Client: Here is my target, a polyketide cyclase from Pseudomonas taetrolens: MSTEQTASAETHDLIISRVLNASRAALWQAWSEPERLREWWCPKPWTTEVLAFDLQPGGAFHTLMSGPDGQTSDNPGSFLHVIPQSCLVVTSMLTAGWRPATPWLGFTAIITMTDEGTGCRYDVKVMHPDDATRERHEKMGFFEGWNCVIDQLEAFASKPR

And here is the starting design, an 89-residue minibinder: SNNEKYKRAFKMAMGLPPGVKRSGSNYNPRKASTADIVEFLKKYIKELKEKLKKGEYSSGEEEKEDKDDLELAKEALQFYQQKLQQEQQ

Predicted structure:
Amino acid sequence: MSTEQTASAETHDLIISRVLNASRAALWQAWSEPERLREWWCPKPWTTEVLAFDLQPGGAFHTLMSGPDGQTSDNPGSFLHVIPQSCLVVTSMLTAGWRPATPWLGFTAIITMTDEGTGCRYDVKVMHPDDATRERHEKMGFFEGWNCVIDQLEAFASKPR
Amino acid sequence: SNNEKYKRAFKMAMGLPPGVKRSGSNYNPRKASTADIVEFLKKYIKELKEKLKKGEYSSGEEEKEDKDDLELAKEALQFYQQKLQQEQQ
Repeated sequence: MSTEQTASAETHDLIISRVLNASRAALWQAWSEPERLREWWCPKPWTTEVLAFDLQPGGAFHTLMSGPDGQTSDNPGSFLHVIPQSCLVVTSMLTAGWRPATPWLGFTAIITMTDEGTGCRYDVKVMHPDDATRERHEKMGFFEGWNCVIDQLEAFASKPR
Repeated sequence: SNNEKYKRAFKMAMGLPPGVKRSGSNYNPRKASTADIVEFLKKYIKELKEKLKKGEYSSGEEEKEDKDDLELAKEALQFYQQKLQQEQQ
């Protein structure tokens, strides 16, 4: 399958590019409806609670993830750019209303969806403020975790409506 | 059911600070304080150091993962200790 992954010390980016067996519209719906997003956003058996979801530039994107052994992770953030069925930009470095944040892991992710064949090319570029942060994210298991989540997204979005 | 490796990798891969469920039952994970996170990280670091000291790993890759986790946990602890100090000013 056409999966491409890149880590770049020069630009401080982690990149995944995959062709998914789901339509652009189905992938967008899985992202844009918080009751759907909660079903795939973290690897099972972790669960996601969507605390705030205001899908517009400057709107809140705030999740709380819970693990099976009582772990939790609070992830405030915001949307920066929203083009339906095409592009979504999210960040941990700003919260609702463009308020600066100082997260443990600062990143901005650009997600794009482009028709390709009978499916959709789903590209993820996660940008970091410096190479130390990029390296930390990769050592934390970025590729394993994000690919797991993308697998779940694909499975969720490929089902009939 | 997913294996424990996926559970650890996800926790680390999404860039999430470790959350904790405190003993004593009234802890609300939506409201984990900076002090709660610091306490969890100290406990986690201690557990990793003890496991690494025992050295009972099935592969060098598993040992390297715990070493990487230990370094990340130390970095996270330093970050949250600094944040806690700022909150107490």

Where does it sit?

Consultant: The binder's helix 3 lies against target W104 and P103, in a loop, and R136, K139 and M140, in a helix. Its helix 1 reaches target P43, W46 and M65, and a loop touches target L51 and T72. All structures and binding effects here are computed rather than measured.

Client: Does a variant with A9->R, L72->R and F79->S bind better or worse than the start?

Consultant: Far worse, by prediction, with no reliable pose. Binder L72 packs against target R136, K139 and M140, and F79 against P103 and W104, while A9 only grazes the target. Making both hydrophobic contacts polar plausibly hurts, but no single substitution can be blamed.

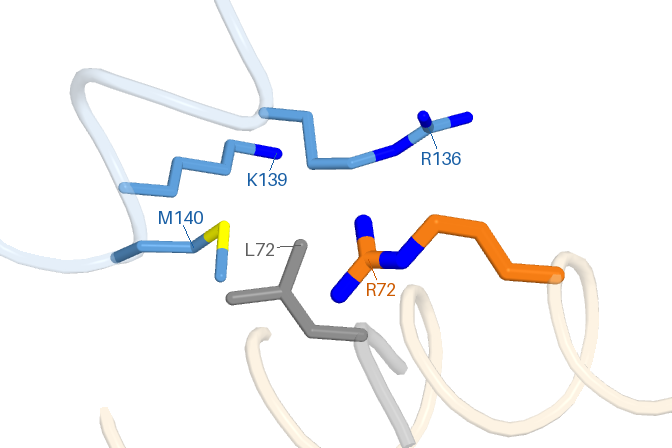
L72->R overlaid on the earlier pose near target R136, K139 and M140, with the old side chain gray, the new orange and target residues blue. Throughout, dashed lines are the polar contacts of just the one model drawn; only those that persist from model to model count as bonds in the text.

Client: What does L72->V alone do to complex formation?

Consultant: It is predicted to favor it, making this the best design so far. Valine keeps the packing on target R136 and M140, the pose shifts, and binder D68 takes over the contact with K139. A shorter hydrophobic side chain may let helix 3 settle more comfortably.

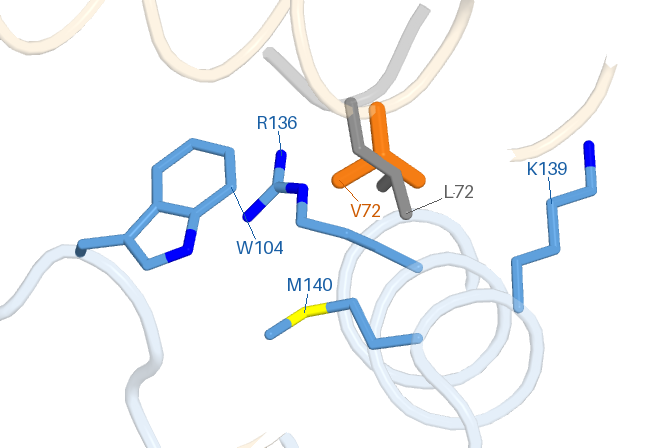
L72->V beside target W104, R136, K139 and M140.

Client: True or false: V72->P boosts affinity.

Consultant: False; predicted affinity falls sharply. Valine's packing on target R136 and M140 gives way to an uncertain pose. Proline lacks the backbone NH a helix needs, so it probably distorts helix 3.

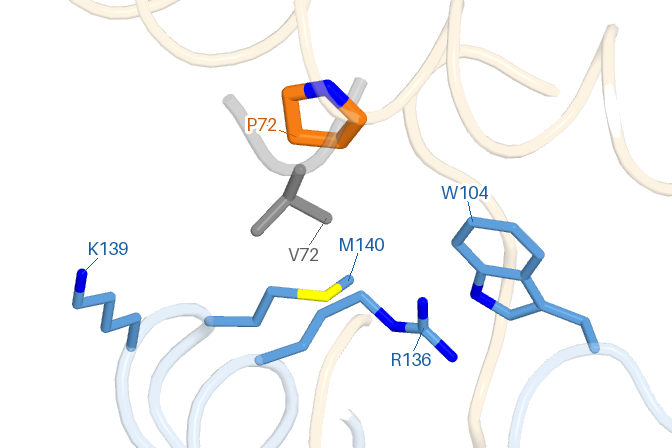
V72->P beside target W104, R136, K139 and M140.

Client: Is A76->W expected to enhance or reduce affinity?

Consultant: Expected to reduce it greatly. Binder A76, in helix 3, sits against target W104, and with tryptophan there no convincing pose emerges. There seems to be no room for a large ring.

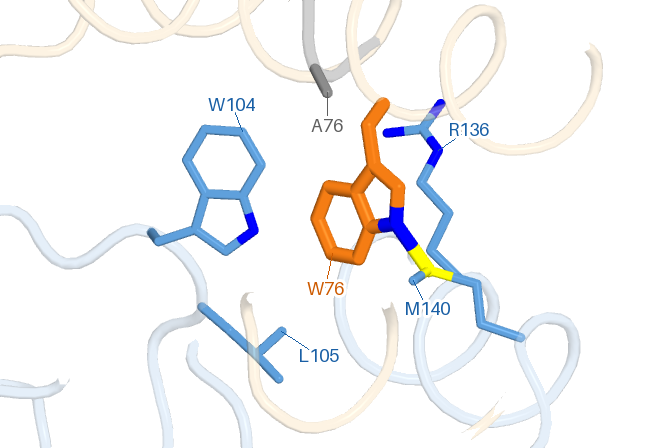
A76->W with target W104, L105, R136 and M140.

Client: Would an A13->V variant bind better or worse?

Consultant: Neither; the prediction is about level, so alanine stays. This binder loop position goes from no stable contact to packing on target G145. Binder M12 also gains a backbone hydrogen bond with target M140 and touches G141. The contacts don't explain why this brings no gain.

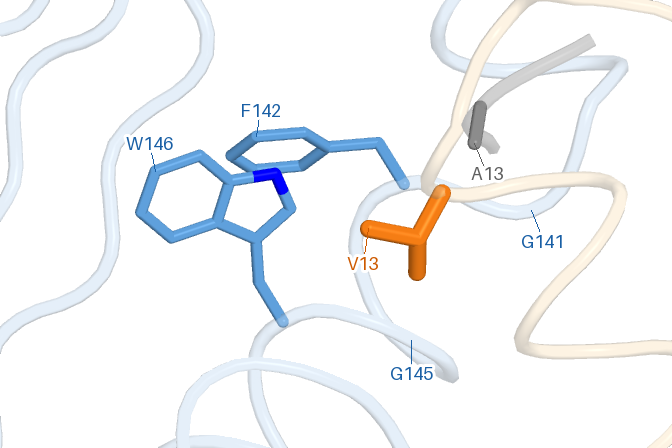
A13->V near target G141, F142, G145 and W146, with the old binder overlaid on the new pose.

Client: How does A76->V affect complex formation?

Consultant: It is predicted to be strongly disfavored, with no dependable pose. Even valine fails to replace alanine against target W104. Together with the tryptophan result, that suggests a very tight space, though valine also suits helices less well.

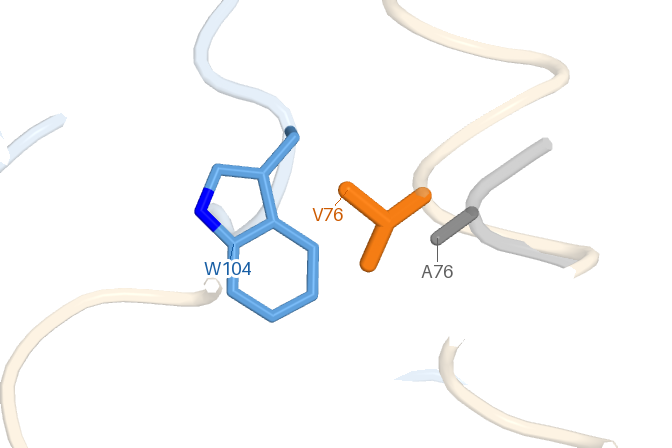
A76->V beside target W104.

Client: True or false: K5->G, M12->S and D68->Y together raise affinity.

Consultant: False; modelled affinity plunges and the pose becomes uncertain. Binder K5 and M12 only brush target E144 and M140, respectively, while D68 packs on K139. Glycine could weaken helix 1, and tyrosine removes a negative charge beside a lysine, but the effects can't be separated.

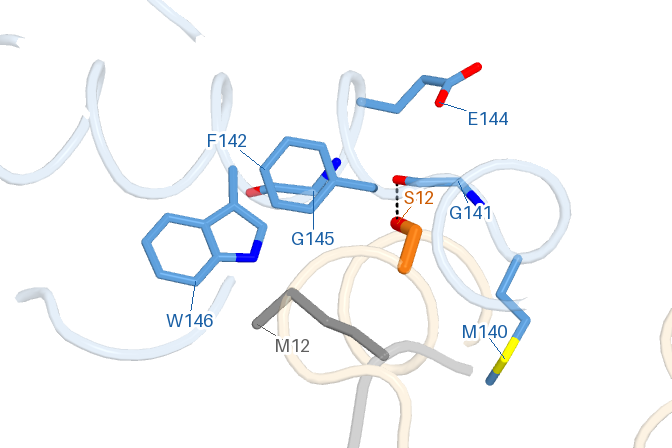
M12->S near target M140, G141, E144 and W146.

Client: Is V72->K enhancing or reducing?

Consultant: Expected to be strongly reducing, with no credible pose. It replaces valine's packing on target R136 and M140 with a positive charge near R136 and K139. Repulsion is a likely cause, consistent with the earlier variant containing arginine here.

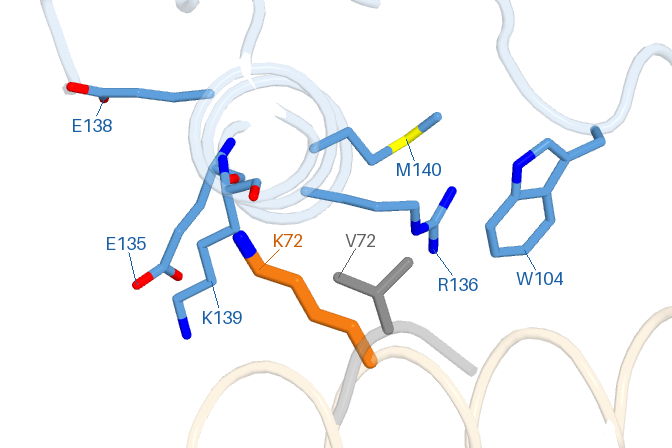
V72->K overlaid on the earlier pose near target R136, K139 and M140.

Client: Is R8->N better or worse than the best design so far?

Consultant: About the same in the prediction, so it isn't kept. Binder R8, in helix 1, skims target K139, M140 and G141, and asparagine makes no lasting contact. Those light touches apparently contribute little.

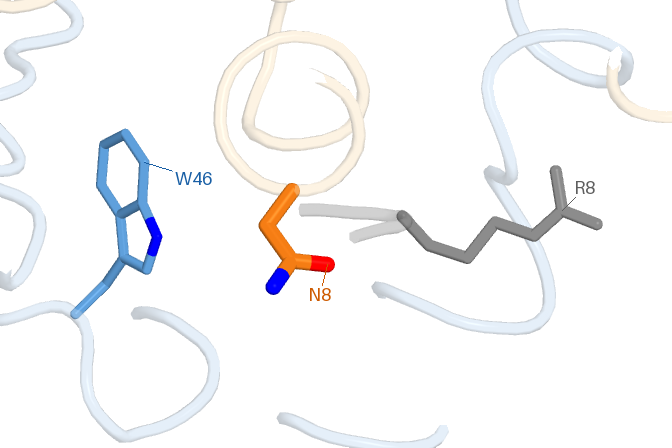
R8->N with target W46, the old binder overlaid on the new pose.

Client: What do you predict for Y80->F?

Consultant: Complex formation is predicted to be unaffected, and tyrosine stays. Both rings pack from helix 3 onto target W104, so the hydroxyl appears dispensable.

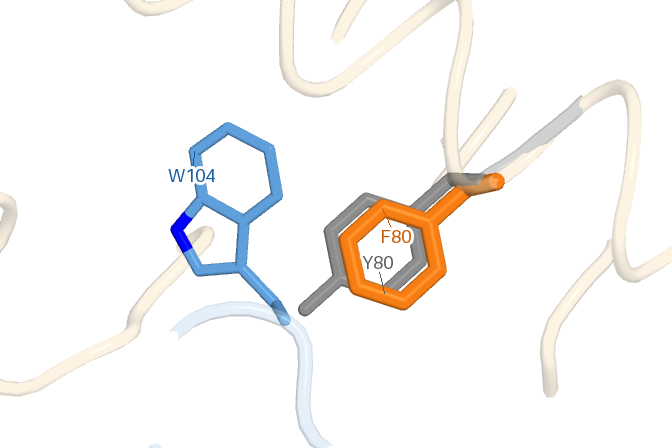
Y80->F beside target W104.

Client: True or false: L16->S increases affinity.

Consultant: True; predicted affinity rises greatly, and this becomes the best design so far. Leucine, in the binder's loop, hardly reaches target T72. Serine's backbone hydrogen-bonds to target S73 and N75, and its hydroxyl also bonds to N75. The pose shifts, bringing binder M14 onto target W146. A small polar residue seems to let the loop approach this polar strand.

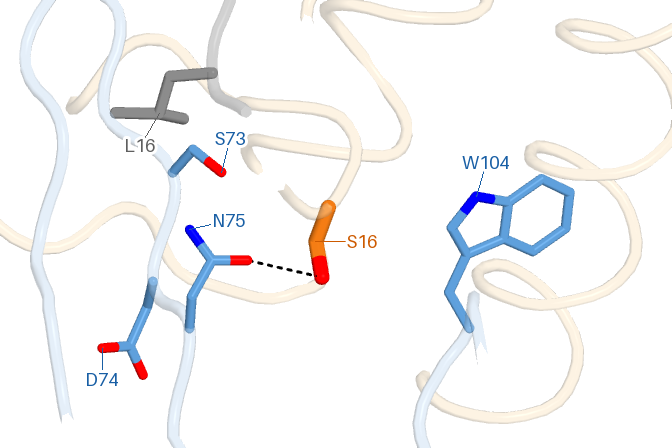
L16->S near target S73, D74, N75 and W104, with the old binder overlaid on the new pose.

Client: Are K11->Q, A13->Y and D68->N together enhancing or reducing?

Consultant: Expected to be reducing. Binder position 11 loses its faint touch on target M140, while tyrosine 13 expands from a similar touch to packing on target L105, H137, M140 and W146. Asparagine 68 still meets target K139 but lacks the complementary charge. That loss might outweigh the added packing, though no substitution is isolated.

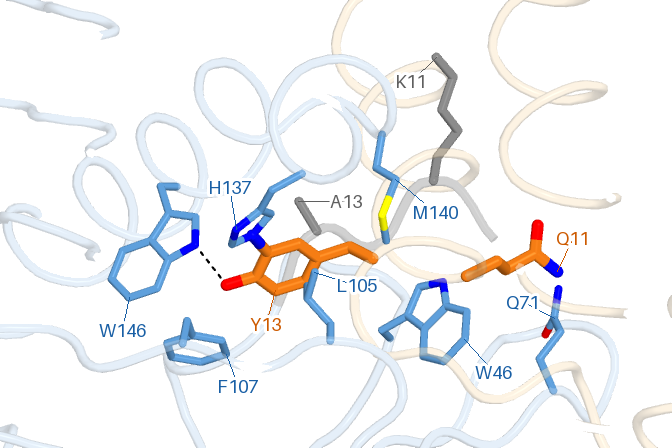
A13->Y and K11->Q with target L105, H137, M140 and W146.

Client: Does A9->W bind better or worse?

Consultant: Neither, by prediction, so alanine remains. In the current pose binder A9 packs on target W46 and Q71. Tryptophan only grazes W46, while binder A13 gains a backbone hydrogen bond to target W146. The changes may offset each other.

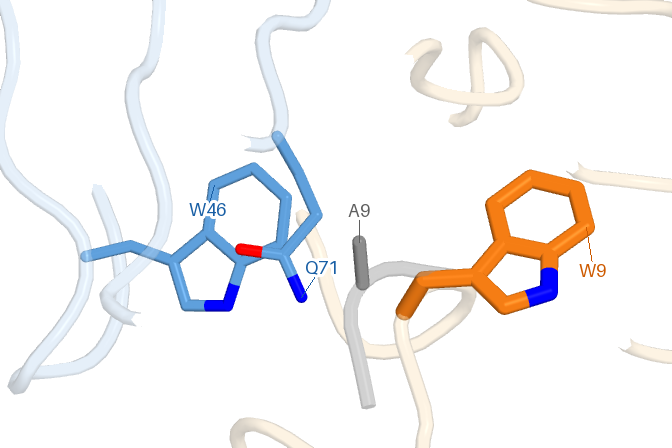
A9->W near target W46 and Q71.

Client: What happens to complex formation with K11->R, K21->Q and K43->E?

Consultant: It is predicted to be favored, and all three enter the best design so far. Where binder K11 merely brushes target M140, arginine packs on it, hydrogen-bonds to the K139 backbone and forms a salt bridge with E144. Binder position 21 still just skims target G70, and 43, in helix 2, has no stable contact either way. Arginine's reach and multiple hydrogen-bond donors offer the likeliest explanation, but it isn't tested alone.

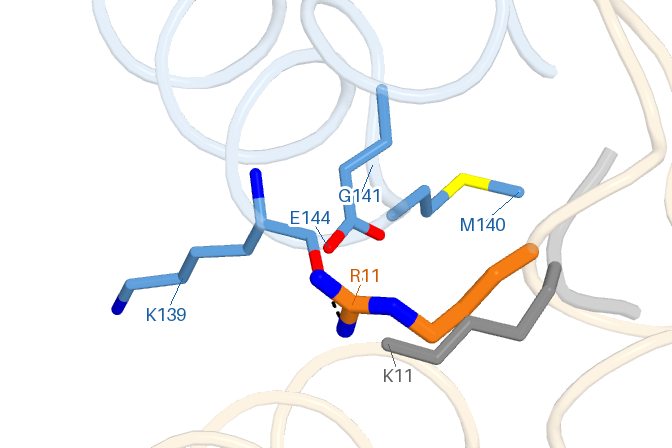
K11->R with target K139, M140, G141 and E144.

Client: True or false: M12->L, G19->Q and R30->H improve affinity.

Consultant: False; computed affinity drops steeply. Binder M12 now packs on target P43, W46 and M65, whereas leucine only brushes W104 and M140. Glutamine 19 loses glycine's backbone hydrogen bond with target T72, and histidine 30 trades a salt bridge with target E49 for packing on L64. Binder K5, A9 and F10 lose contacts too, suggesting helix 1 is displaced, though the cause isn't isolated.

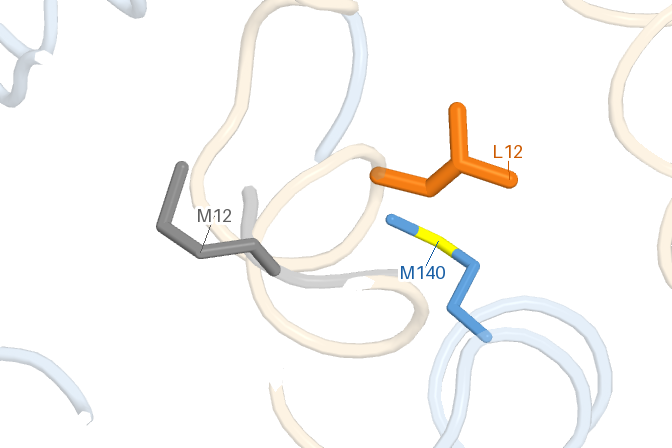
M12->L near target M140, with the old binder overlaid on the new pose.

Client: Is the combination R30->H, V72->A and E75->K enhancing or reducing?

Consultant: Expected to be heavily reducing, with no trustworthy pose. It removes the partners in two salt bridges, binder R30 with target E49 and binder E75 with target R136. It also trims the side chain packed on target R136, K139 and M140. Any of these could matter, and lysine 75 may repel R136.

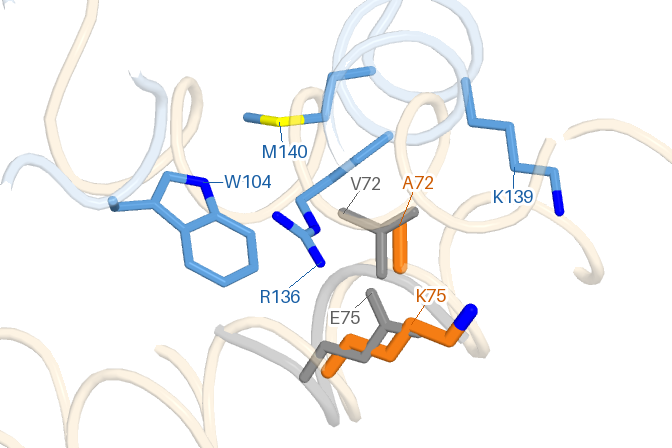
V72->A and E75->K overlaid on the earlier pose near target W104, R136, K139 and M140.

Client: I'm weighing a variant with K5->D, A32->N and F79->N. How does it compare with the best design so far?

Consultant: It is predicted to bind much worse, and the pose is unresolved. Binder K5 lies against target D69, where aspartate would bring like charges together. Binder A32 makes a backbone hydrogen bond to target T72, and F79 packs on W104. Both variants that make position 79 polar fare badly, but each carries other substitutions.

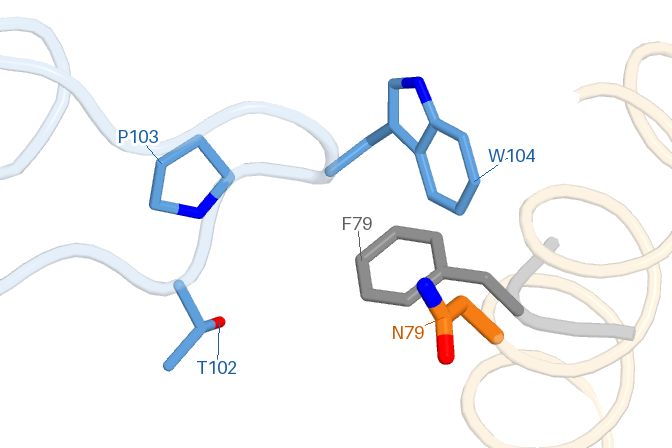
F79->N overlaid on the earlier pose near target T102, P103 and W104.

Client: How do A9->I, S16->H and D68->G affect complex formation?

Consultant: It is predicted to be strongly disfavored, without a reliable pose. Binder A9 packs on target W46 and Q71, S16 now hydrogen-bonds with S73, D74 and N75, and D68 forms a salt bridge with K139. Histidine may crowd the strand, and glycine removes the charge pair, but their shares are unknown.

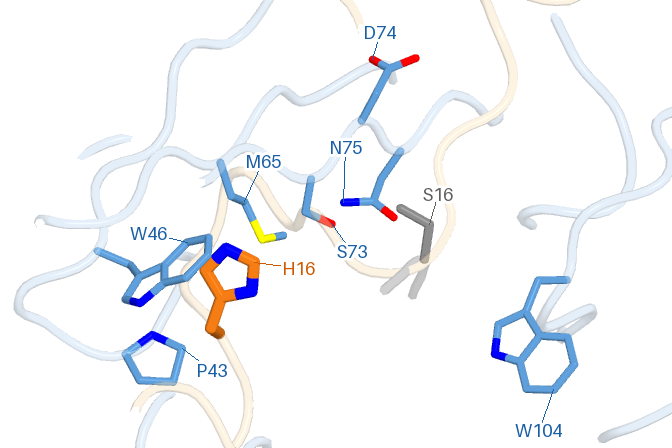
S16->H overlaid on the earlier pose near target S73, D74 and N75.

Client: Which design is best overall?

Consultant: The one carrying K11->R, L16->S, K21->Q, K43->E and L72->V. It has a confidently modelled interface and is predicted to bind far better than the start: SNNEKYKRAFRMAMGSPPGVQRSGSNYNPRKASTADIVEFLKEYIKELKEKLKKGEYSSGEEEKEDKDDLEVAKEALQFYQQKLQQEQQ

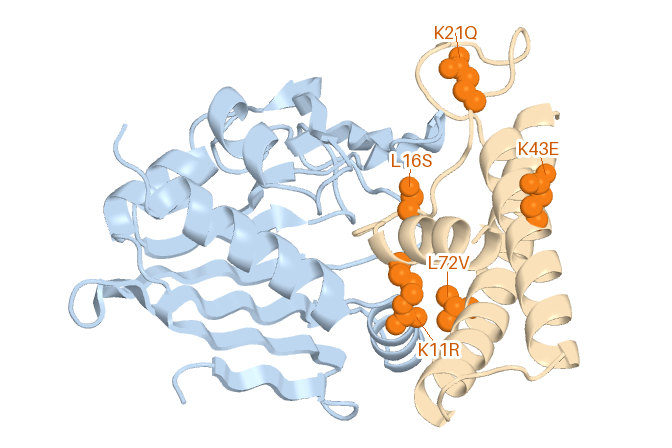
The final complex, with the target pale blue, the binder pale orange and side chains that differ from the start as orange spheres.

Client: So what does this target want from a binder?

Consultant: On helix 3, the predictions favor a compact hydrophobic residue at 72, against target R136, K139 and M140, and alanine at 76, against W104. Aromatic rings at binder 79 and 80 also meet W104, with tyrosine or phenylalanine serving at 80. In the loop, they favor small, polar serine at 16, bonding to target S73 through N75.

Evidence from combined substitutions is less certain. It supports acidic residues at binder 68 and 75 facing target K139 and R136, and arginines at 11 and 30 facing E144 and E49. It also supports keeping binder M12 against target P43, W46 and M65, and G19 beside T72.

The predictions argue against proline or positive charge at 72, larger residues at 76 and, more tentatively, polar residues at 79. Added bulk at binder 9 or 13 brings no predicted gain, even where it makes new contacts.